Researcher: The target is a LamG domain-containing protein from Mesorhizobium, possibly just one domain of it, and the binder is a nanobody, numbered sequentially along its chain.

Target: MLMVNQLAGFGARRPSAGGGGGSDPYFANVVLLLGFEGTNGATSTTDESPSAHSPITFGGNAQIDTSTAAVTSSTSCLVLDTSGDYVSIPDSIDWKLASSNSDQYTIEFWFNPHGNVGGGSWLFGHGDFGDWGWDIDHTQSSGATSALSFNYSSNGSSRTTHDFLNLTISLDTWHFVAISKNSSGKIRAWLDGTLLGSYTPADSSINNSTKALEIGRFIGVTNANSRLDEIRITKGVCRYDVDTSITVPTAAFPRS

Starting nanobody: QVQLVESGGGLVQSGDSLRLSCTASGRTDEPIYTGWYRQAPGKRRELVADIFYNGFKEYADSVKGRFTISRDNTKDTVYLQMNSLKPEDTAVYYCNALYFKDGLRYWGKGTQVTVSS

The two are predicted to dock like this:
């Protein structure tokens, strides 16, 4: 990856005028960037990453919702309800987040689980039965606690599951999630800046599933019932290589 | 009210077998999946095996080849056949199910499995 500022040398950074009030030194490593900005009820969106994945398909009644946004510099979000809503992004090698224990990645997003219809299930899915990649789900227990799970497969046929149980995830409230993997294979997750835990599997590589990357759908299940905003996937970089809390973003991620 | 009730735990010797059962009540629909989790003292709860609505099965690497998950829909029961038990298999085993209609996850209260050397 070449950064624009490499030709200008170390001490001469090009100013950014991006929507987040700055630049991202790792923008060239961003393989997905979805801000869901648009007109209320719109059924299209643009991947603002350098990868520019297209077409992005809105399924069911998935749409842009201007009633709320995760951060003050964002004006709209994606809304998914329980009626079969999802967003589909074509399969790409970009979803194979790691080929080895030394490869690094970061997944970041905001979500807002909706109302009295329970929690969602799958927020992200790459794979299907016997062709697994990775997935992230949010579930509620009947006792009102939540769980987040990050699951992945190195071989495509079986998954390593990483459950973070007994969480408090308030409904109708924006929550920030970050998941990172460092160069030693250590995977960590945060909710609203708080470290949920870590795990260092023997094999942290991820199978290259042949399926689309989908938001709100996995294995034929479309019950996410959430809003999402500011999705950023960074490949080759572990943005949070710490065992402490992290700073929760207050603005939309940079677009440059 | 949904209940998941585990049974079949106990104290056994290394190399023995046990069969755990998880029976669901209070629902008429099939779950998205039913799974067995276990938690040893001082450890996190971990997935052991699960079975999905279409019959697809998954196993943790540590139990693959020794444990078998199966389902009897006429009895709303999921079984975990545990062969060649090792002291490392000692844990409380929990049943877990996630359902299509409400997206809620239900847990049983667990059954103790103890494998002596």
């Amino acid at each position: 990856m070449l950064m624009v500022n490499q030709l200008a040398g170390f001490g001469a950074r090009r100013p950014s005028a991006g929507g987040g009030g700055g630049s991202d030194p790792y923008f060239a490593n961003v393989v997905l960037l979805l801000g869901f900005e648009g007109t209320n009820g719109a059924t299209s969106t643009t991947d603002e990453s350098p990868s520019a994945h297209s077409p992005i398909t809105f399924g069911g009644n998935a749409q842009i919702d201007t009633s709320t946004a995760a951060v003050t510099s964002s004006t709209s979000c994606l809304v998914l309800d329980t009626s079969g809503d999802y967003v589909s992004i074509p399969d790409s090698i970009d979803w194979k987040l790691a080929s080895s224990n030394s490869d690094q990645y970061t997944i970041e997003f905001w979500f807002n689980p909706h109302g009295n219809v329970g929690g969602g299930s799958w927020l992200f899915g790459h794979g299907d039965f016997g062709d697994w990649g990775w997935d992230i789900d949010h579930t509620q227990s009947s006792g009102a606690t939540s769980a987040l799970s990050f699951n992945y497969s190195s071989n495509g046929s079986s998954r390593t599951t990483h459950d973070f149980l007994n969480l408090t995830i308030s409904l109708d409230t924006w929550h920030f999630v970050a998941i990172s993997k460092n160069s030693s294979g250590k995977i960590r997750a945060w909710l609203d800046g708080t470290l949920l835990g870590s795990y260092t599997p023997a094999d942290s590589s991820i199978n290259n599933s042949t399926k689309a990357l989908e938001i709100g759908r996995f294995i034929g299940v479309t019950n996410a019932n959430s809003r999402l905003d500011e999705i950023r996937i960074t490949k080759g970089v572990c943005r949070y290589d710490v065992d402490t809390s992290i700073t929760v973003p207050t603005a939309a991620f940079p677009r440059s | 009210q949904v209940q998941l009730v585990e049974s079949g735990g106990g104290l056994v010797q290394s190399g023995d077998s046990l069969r755990l059962s998880c029976t669901a009540s209070g629902r008429t629909d099939e779950p998205i999946y039913t799974g067995w989790y276990r938690q040893a003292p001082g450890k996190r709860r971990e997935l052991v095996a699960d079975i999905f609505y279409n019959g697809f099965k998954e196993y943790a690497d540590s139990v693959k080849g020794r444990f078998t998950i199966s389902r009897d829909n006429t009895k709303d029961t999921v079984y975990l056949q545990m062969n060649s038990l090792k002291p490392e298999d000692t844990a409380v085993y929990y049943c877990n199910a996630l359902y299509f209609k409400d997206g809620l996850r239900y847990w049983g209260k667990g059954t103790q499995v103890t494998v002596s050397s």

What is the site like?

Modeller: It spans strands and loops, offering aromatic and aliphatic surfaces at Trp122, Phe129, Trp132, Leu165 and Ile219, charges at Asp137, Arg159 and Asp163, and a polar stretch from Thr139 to Ser142. The nanobody's CDR2 lies against Phe129, its CDR3 follows the polar stretch, and its framework reaches Leu165. All structures and binding outcomes here come from prediction, not measurement.

Researcher: What does F56Y do in CDR2?

Modeller: Computed binding goes up, making this the baseline. Like Phe56, Tyr56 rests against the target's Phe129, Gly130 and Trp132, but it also hydrogen-bonds to the backbone of Gly130 and Ser157. The added hydroxyl probably helps by reaching polar partners while the ring keeps its packing.

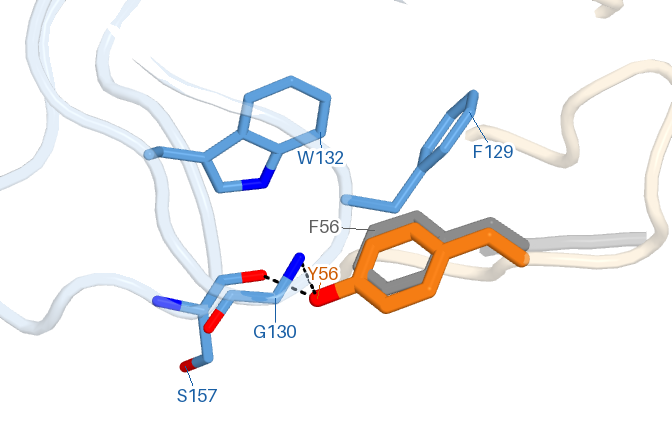
F56Y beside target Phe129, Gly130, Trp132 and Ser157, with the old side chain gray, the new one orange and target residues blue. In every panel, a dashed line is a polar contact in that particular model; the text follows the consensus of the predictions, so the two can differ.

Researcher: How about I32Y, Y56K and R105L together?

Modeller: Computed binding goes down sharply, and the baseline stays. The variant has no reliable placement, so only the old contacts can be read. In CDR1, Ile32 touches the target's Val221. The mutations also remove the Tyr56 ring and the charge of Arg105, which in CDR3 pairs with the target's Asp163. Any of the three could be responsible.

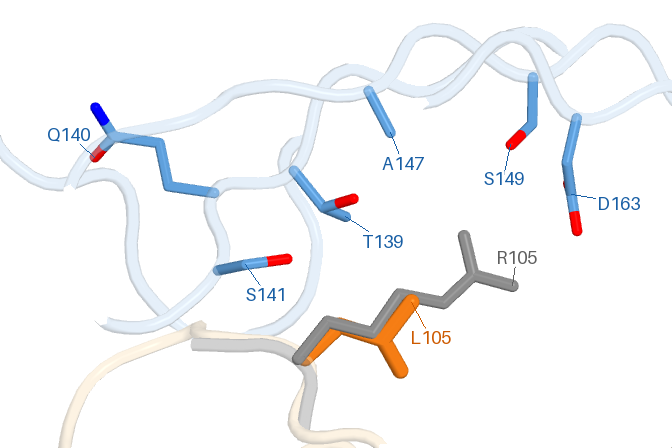
R105L, laid onto the earlier design's pose, near target Thr139, Gln140 and Asp163.

Researcher: What comes of N54D, Y56H, Y59N and R105T?

Modeller: They send computed binding far down and are discarded. Again the pose is uncertain. In the baseline, Asn54 touches the target's Phe129 and Tyr59 makes a backbone hydrogen bond to its Ser158. Histidine offers a smaller ring at 56, and threonine cannot form the salt bridge at 105, but the effects cannot be separated.

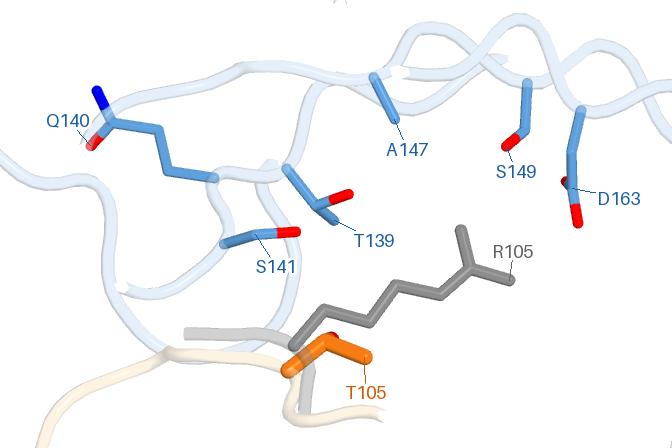
R105T, laid onto the earlier design's pose, near target Thr139, Gln140 and Asp163.

Researcher: And R105K alone?

Modeller: Computed binding holds about level, so the baseline retains arginine. Lys105 keeps the packing on the target's Thr139 and the backbone hydrogen bond with Gln140, while its salt bridge goes to Asp137 instead of Asp163. With both acids nearby, either positive side chain seems to serve.

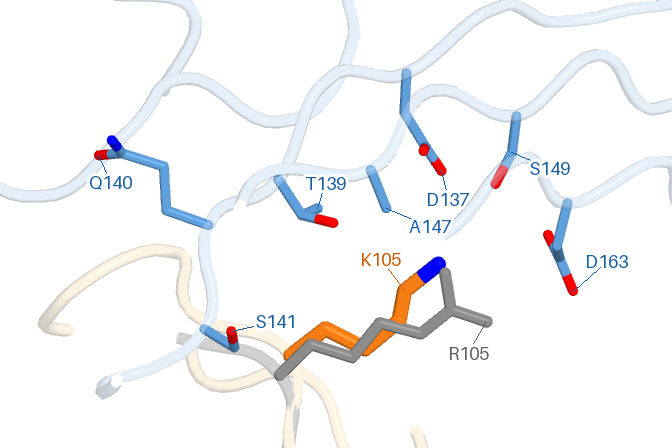
R105K among target Asp137, Thr139, Gln140 and Asp163.

Researcher: What happens with F52K, Y56T, E58Q and Y106T?

Modeller: Computed binding goes down a long way, with no dependable pose, and none is kept. In the baseline, Phe52 lies against the target's Phe129, Trp132 and Ile219, Glu58 pairs with Arg159, and Tyr106 rests on Ser142. Losing these rings, the Tyr56 ring and an acid at once plausibly strips away too much of the interface.

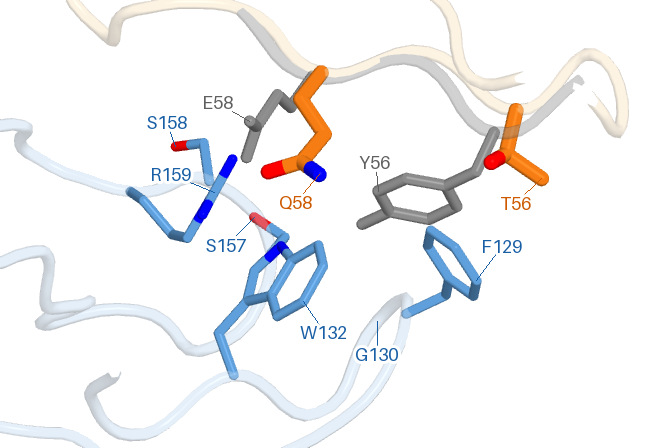
Y56T and E58Q, laid onto the earlier design's pose, near target Phe129, Trp132 and Arg159.

Researcher: Where do F52H, Y53M, G103D and R105S lead?

Modeller: Steeply down in computed binding, leaving the baseline as it is. This complex cannot be placed with confidence either. Phe52 and Tyr53 normally meet the target's Phe129 and Ile219, while Gly103 only grazes Gln140 and the glycine loop at 118 to 120. Weaker packing, or a more negative CDR3 near the target's aspartates, could each contribute.

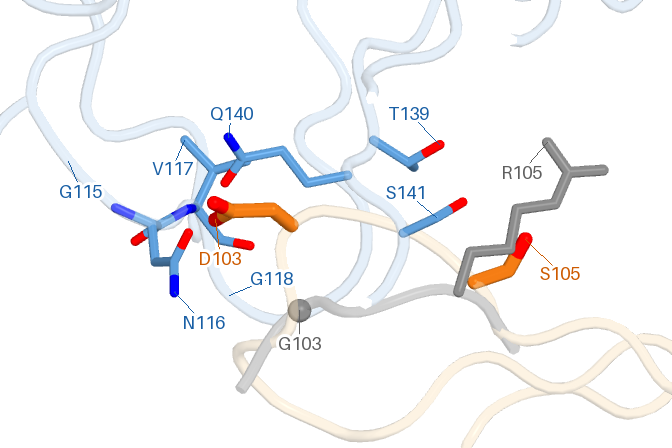
G103D and R105S, laid onto the earlier design's pose, near target Gly118, Thr139 and Gln140.

Researcher: What about L98R, K101D, L104I and R105K, all in CDR3?

Modeller: Computed binding goes up, and all four enter the baseline. Leu98 touches the target's Gly120, Trp122 and Thr139; Arg98 keeps Trp122 and adds a salt bridge to Asp137, fitting a spot where a ring sits near an acid. Lys105 reaches both Asp137 and Asp163, and its backbone bonds to Ser142 as well as Gln140. Ile104 holds Gln140 but loses Ser142, and neither residue at 101 has a lasting contact. Since R105K alone changes little, the gain probably involves the other mutations.

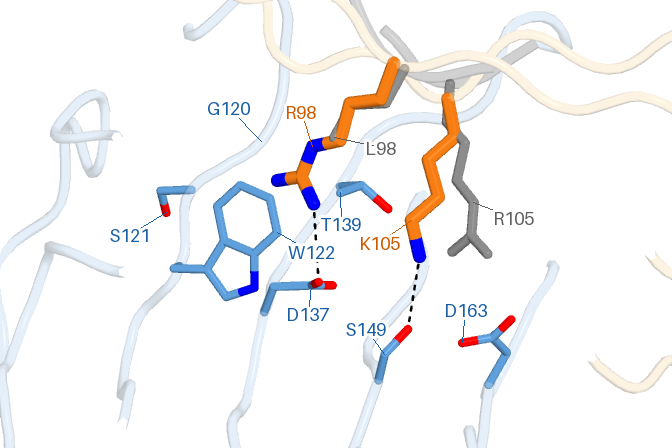
R105K and L98R with target Trp122, Asp137, Thr139 and Asp163.

Researcher: What is the effect of N54T?

Modeller: Computed binding is essentially unchanged, and Asn54 stays. Threonine touches the target's Phe129 just as asparagine does, suggesting that either small polar side chain fits.

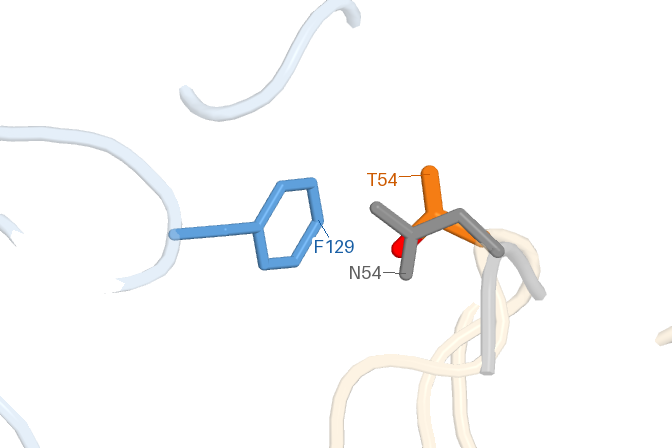
N54T next to target Phe129.

Researcher: How does a step with I32L, T34M and F52W fare?

Modeller: Up goes computed binding, and the three are carried forward. Position 32 moves from the target's Val221 to Trp122. Trp52 retains Phe129 and Ile219 and trades Trp132 for Trp122, so leucine and the larger ring may cover that hydrophobic patch better together. Position 34 has no persistent target contact before or after. The framework's Tyr37 gains contacts with the target's Asp163 and Leu165, while Tyr56 lets go of Gly130. No single mutation can take the credit.

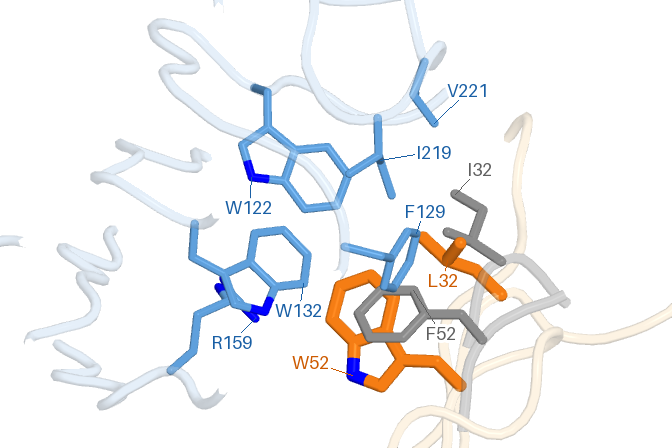
F52W and I32L with target Trp122, Phe129, Trp132, Ile219 and Val221.

Researcher: What do Y53L, D101S, I104L and Y106W give?

Modeller: Computed binding goes down, so they are left out. Leu53 loses the contact Tyr53 makes with the target's Phe129. Leu104 touches only Gln140, whereas Ile104 in this baseline also reaches Ser141 and Ser142. Position 101 remains marginal, and Trp106 sits on Ser142 as tyrosine does. The thinner packing at 53 and 104 is a plausible cause.

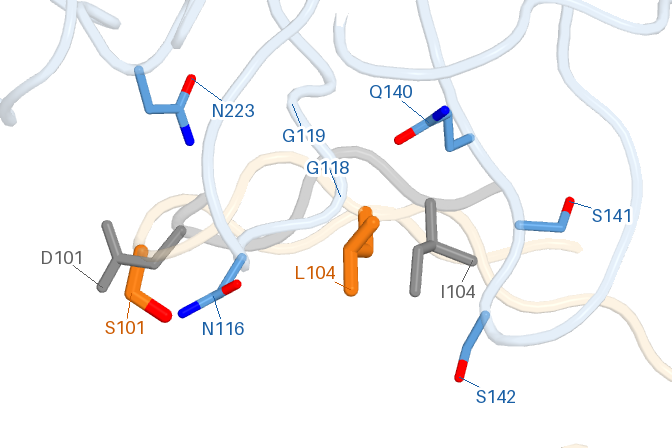
I104L and D101S near target Gly118, Gln140, Ser141, Ser142 and Asn223.

Researcher: And W52Y?

Modeller: With tyrosine, computed binding goes down, and Trp52 remains. Tyr52 still meets the target's Phe129 and Ile219 and adds a hydrogen bond to Arg159, but misses Trp122. The nanobody's Tyr37 also loses its hold on Asp163 and Leu165. Tryptophan's broader surface appears to be worth more than the new hydrogen bond.

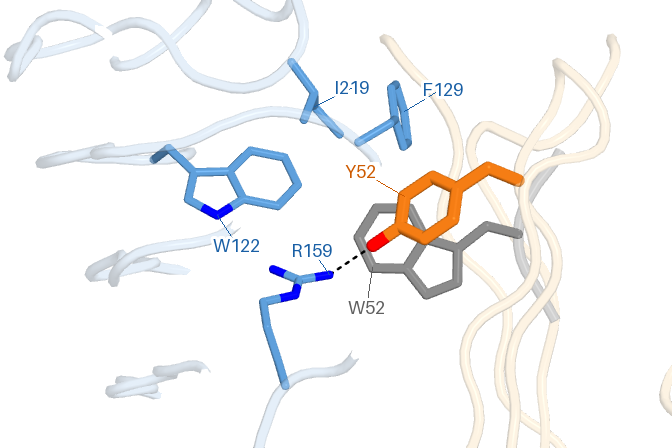
W52Y with target Trp122, Phe129, Arg159 and Ile219.

Researcher: What does Y53G do?

Modeller: It takes computed binding down, and the baseline keeps Tyr53. Glycine has no side chain to lay against the target's Phe129, and may also loosen CDR2. Tyr37 again loses its contacts. Leucine also misses Phe129 from this position, which suggests that the ring matters.

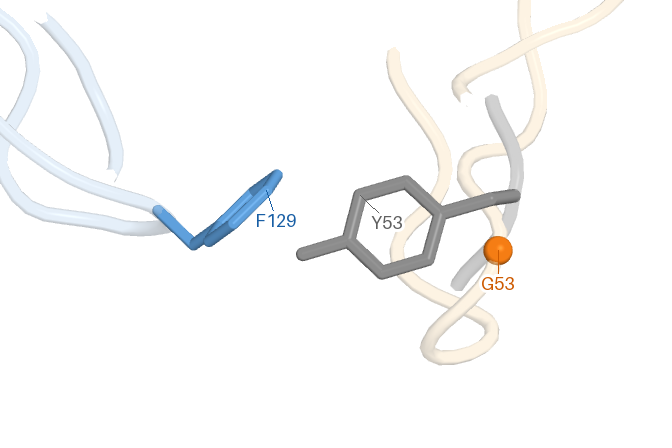
Y53G next to target Phe129.

Researcher: How does E58Y turn out?

Modeller: Computed binding goes down markedly, so Glu58 stays. Tyr58 packs against the target's Trp132, Ser157, Ser158 and Arg159 and hydrogen-bonds to the Gly130 backbone, but gives up glutamate's salt bridge to Arg159. The nanobody's Asp50 pairs with that arginine instead, evidently without compensating. The charge at 58 seems to count for more than added surface.

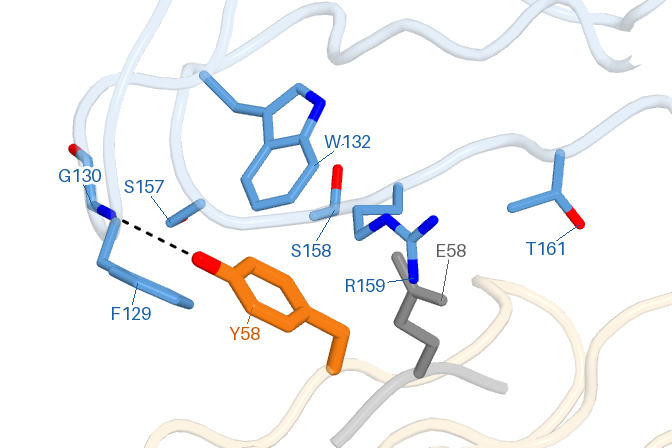
E58Y among target Gly130, Trp132, Ser157, Ser158 and Arg159.

Researcher: What about N54Q, E58D and G103Y?

Modeller: Computed binding goes down heavily, and none is adopted. Gln54 still touches the target's Phe129. Tyr103 preserves the backbone bond with Gln140 and adds packing around Gly119, Gly120 and Thr139. Asp58, though acidic, is shorter than glutamate and only brushes Arg159. That missing salt bridge echoes E58Y, although the other mutations may share the blame.

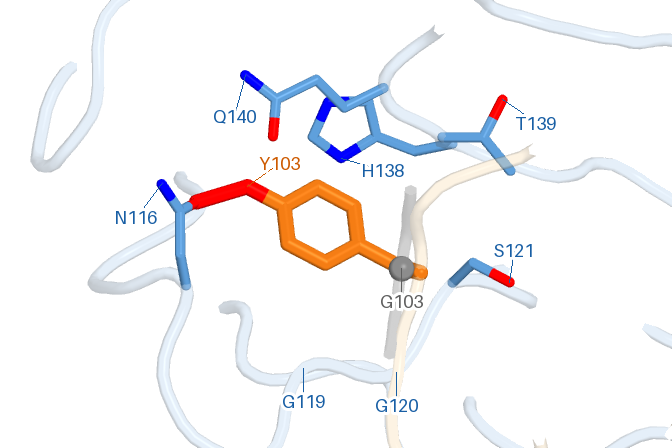
G103Y near target Gly119, Gly120, Thr139 and Gln140.

Researcher: Which design is best overall?

Modeller: The one carrying I32L, T34M, F52W, F56Y, L98R, K101D, L104I and R105K. Its computed binding is far above the start's, and its interface is confidently predicted.

Final nanobody: QVQLVESGGGLVQSGDSLRLSCTASGRTDEPLYMGWYRQAPGKRRELVADIWYNGYKEYADSVKGRFTISRDNTKDTVYLQMNSLKPEDTAVYYCNARYFDDGIKYWGKGTQVTVSS

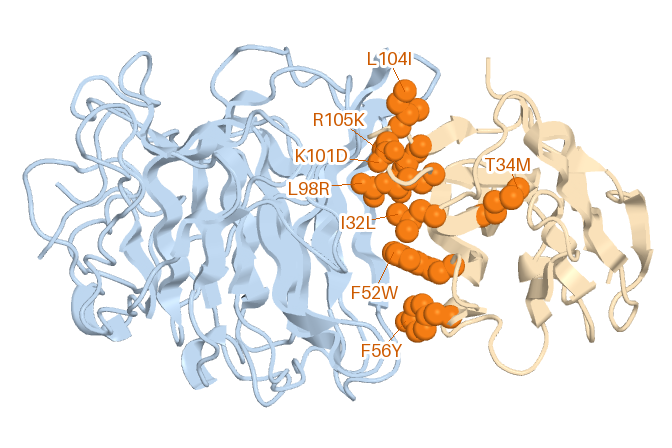
The final complex, with the target pale blue, the nanobody pale orange and side chains that differ from the start as orange spheres.

Researcher: So what does this target want from a binder?

Modeller: The predictions favor an aromatic CDR2 around the target's Phe129: tryptophan at 52, reaching Trp122 and Ile219, and tyrosines at 53 and 56. Position 54 accepts asparagine or threonine, while 58 appears to need glutamate's charge and length to meet Arg159.

In CDR3, they favor positive side chains at 98 and 105 near the target's Asp137 and Asp163, and backbone hydrogen bonds along Gln140 to Ser142. The best design also sets Leu32 against Trp122, Ile104 along the polar stretch, and framework Tyr37, Arg45 and Trp107 against Leu165, though these are not tested singly.

They argue against shrinking the rings at 52 and 53 or trading the salt bridge at 58 for bulk. Removing the charge at 105 also looks risky, although that evidence comes only from combined mutations.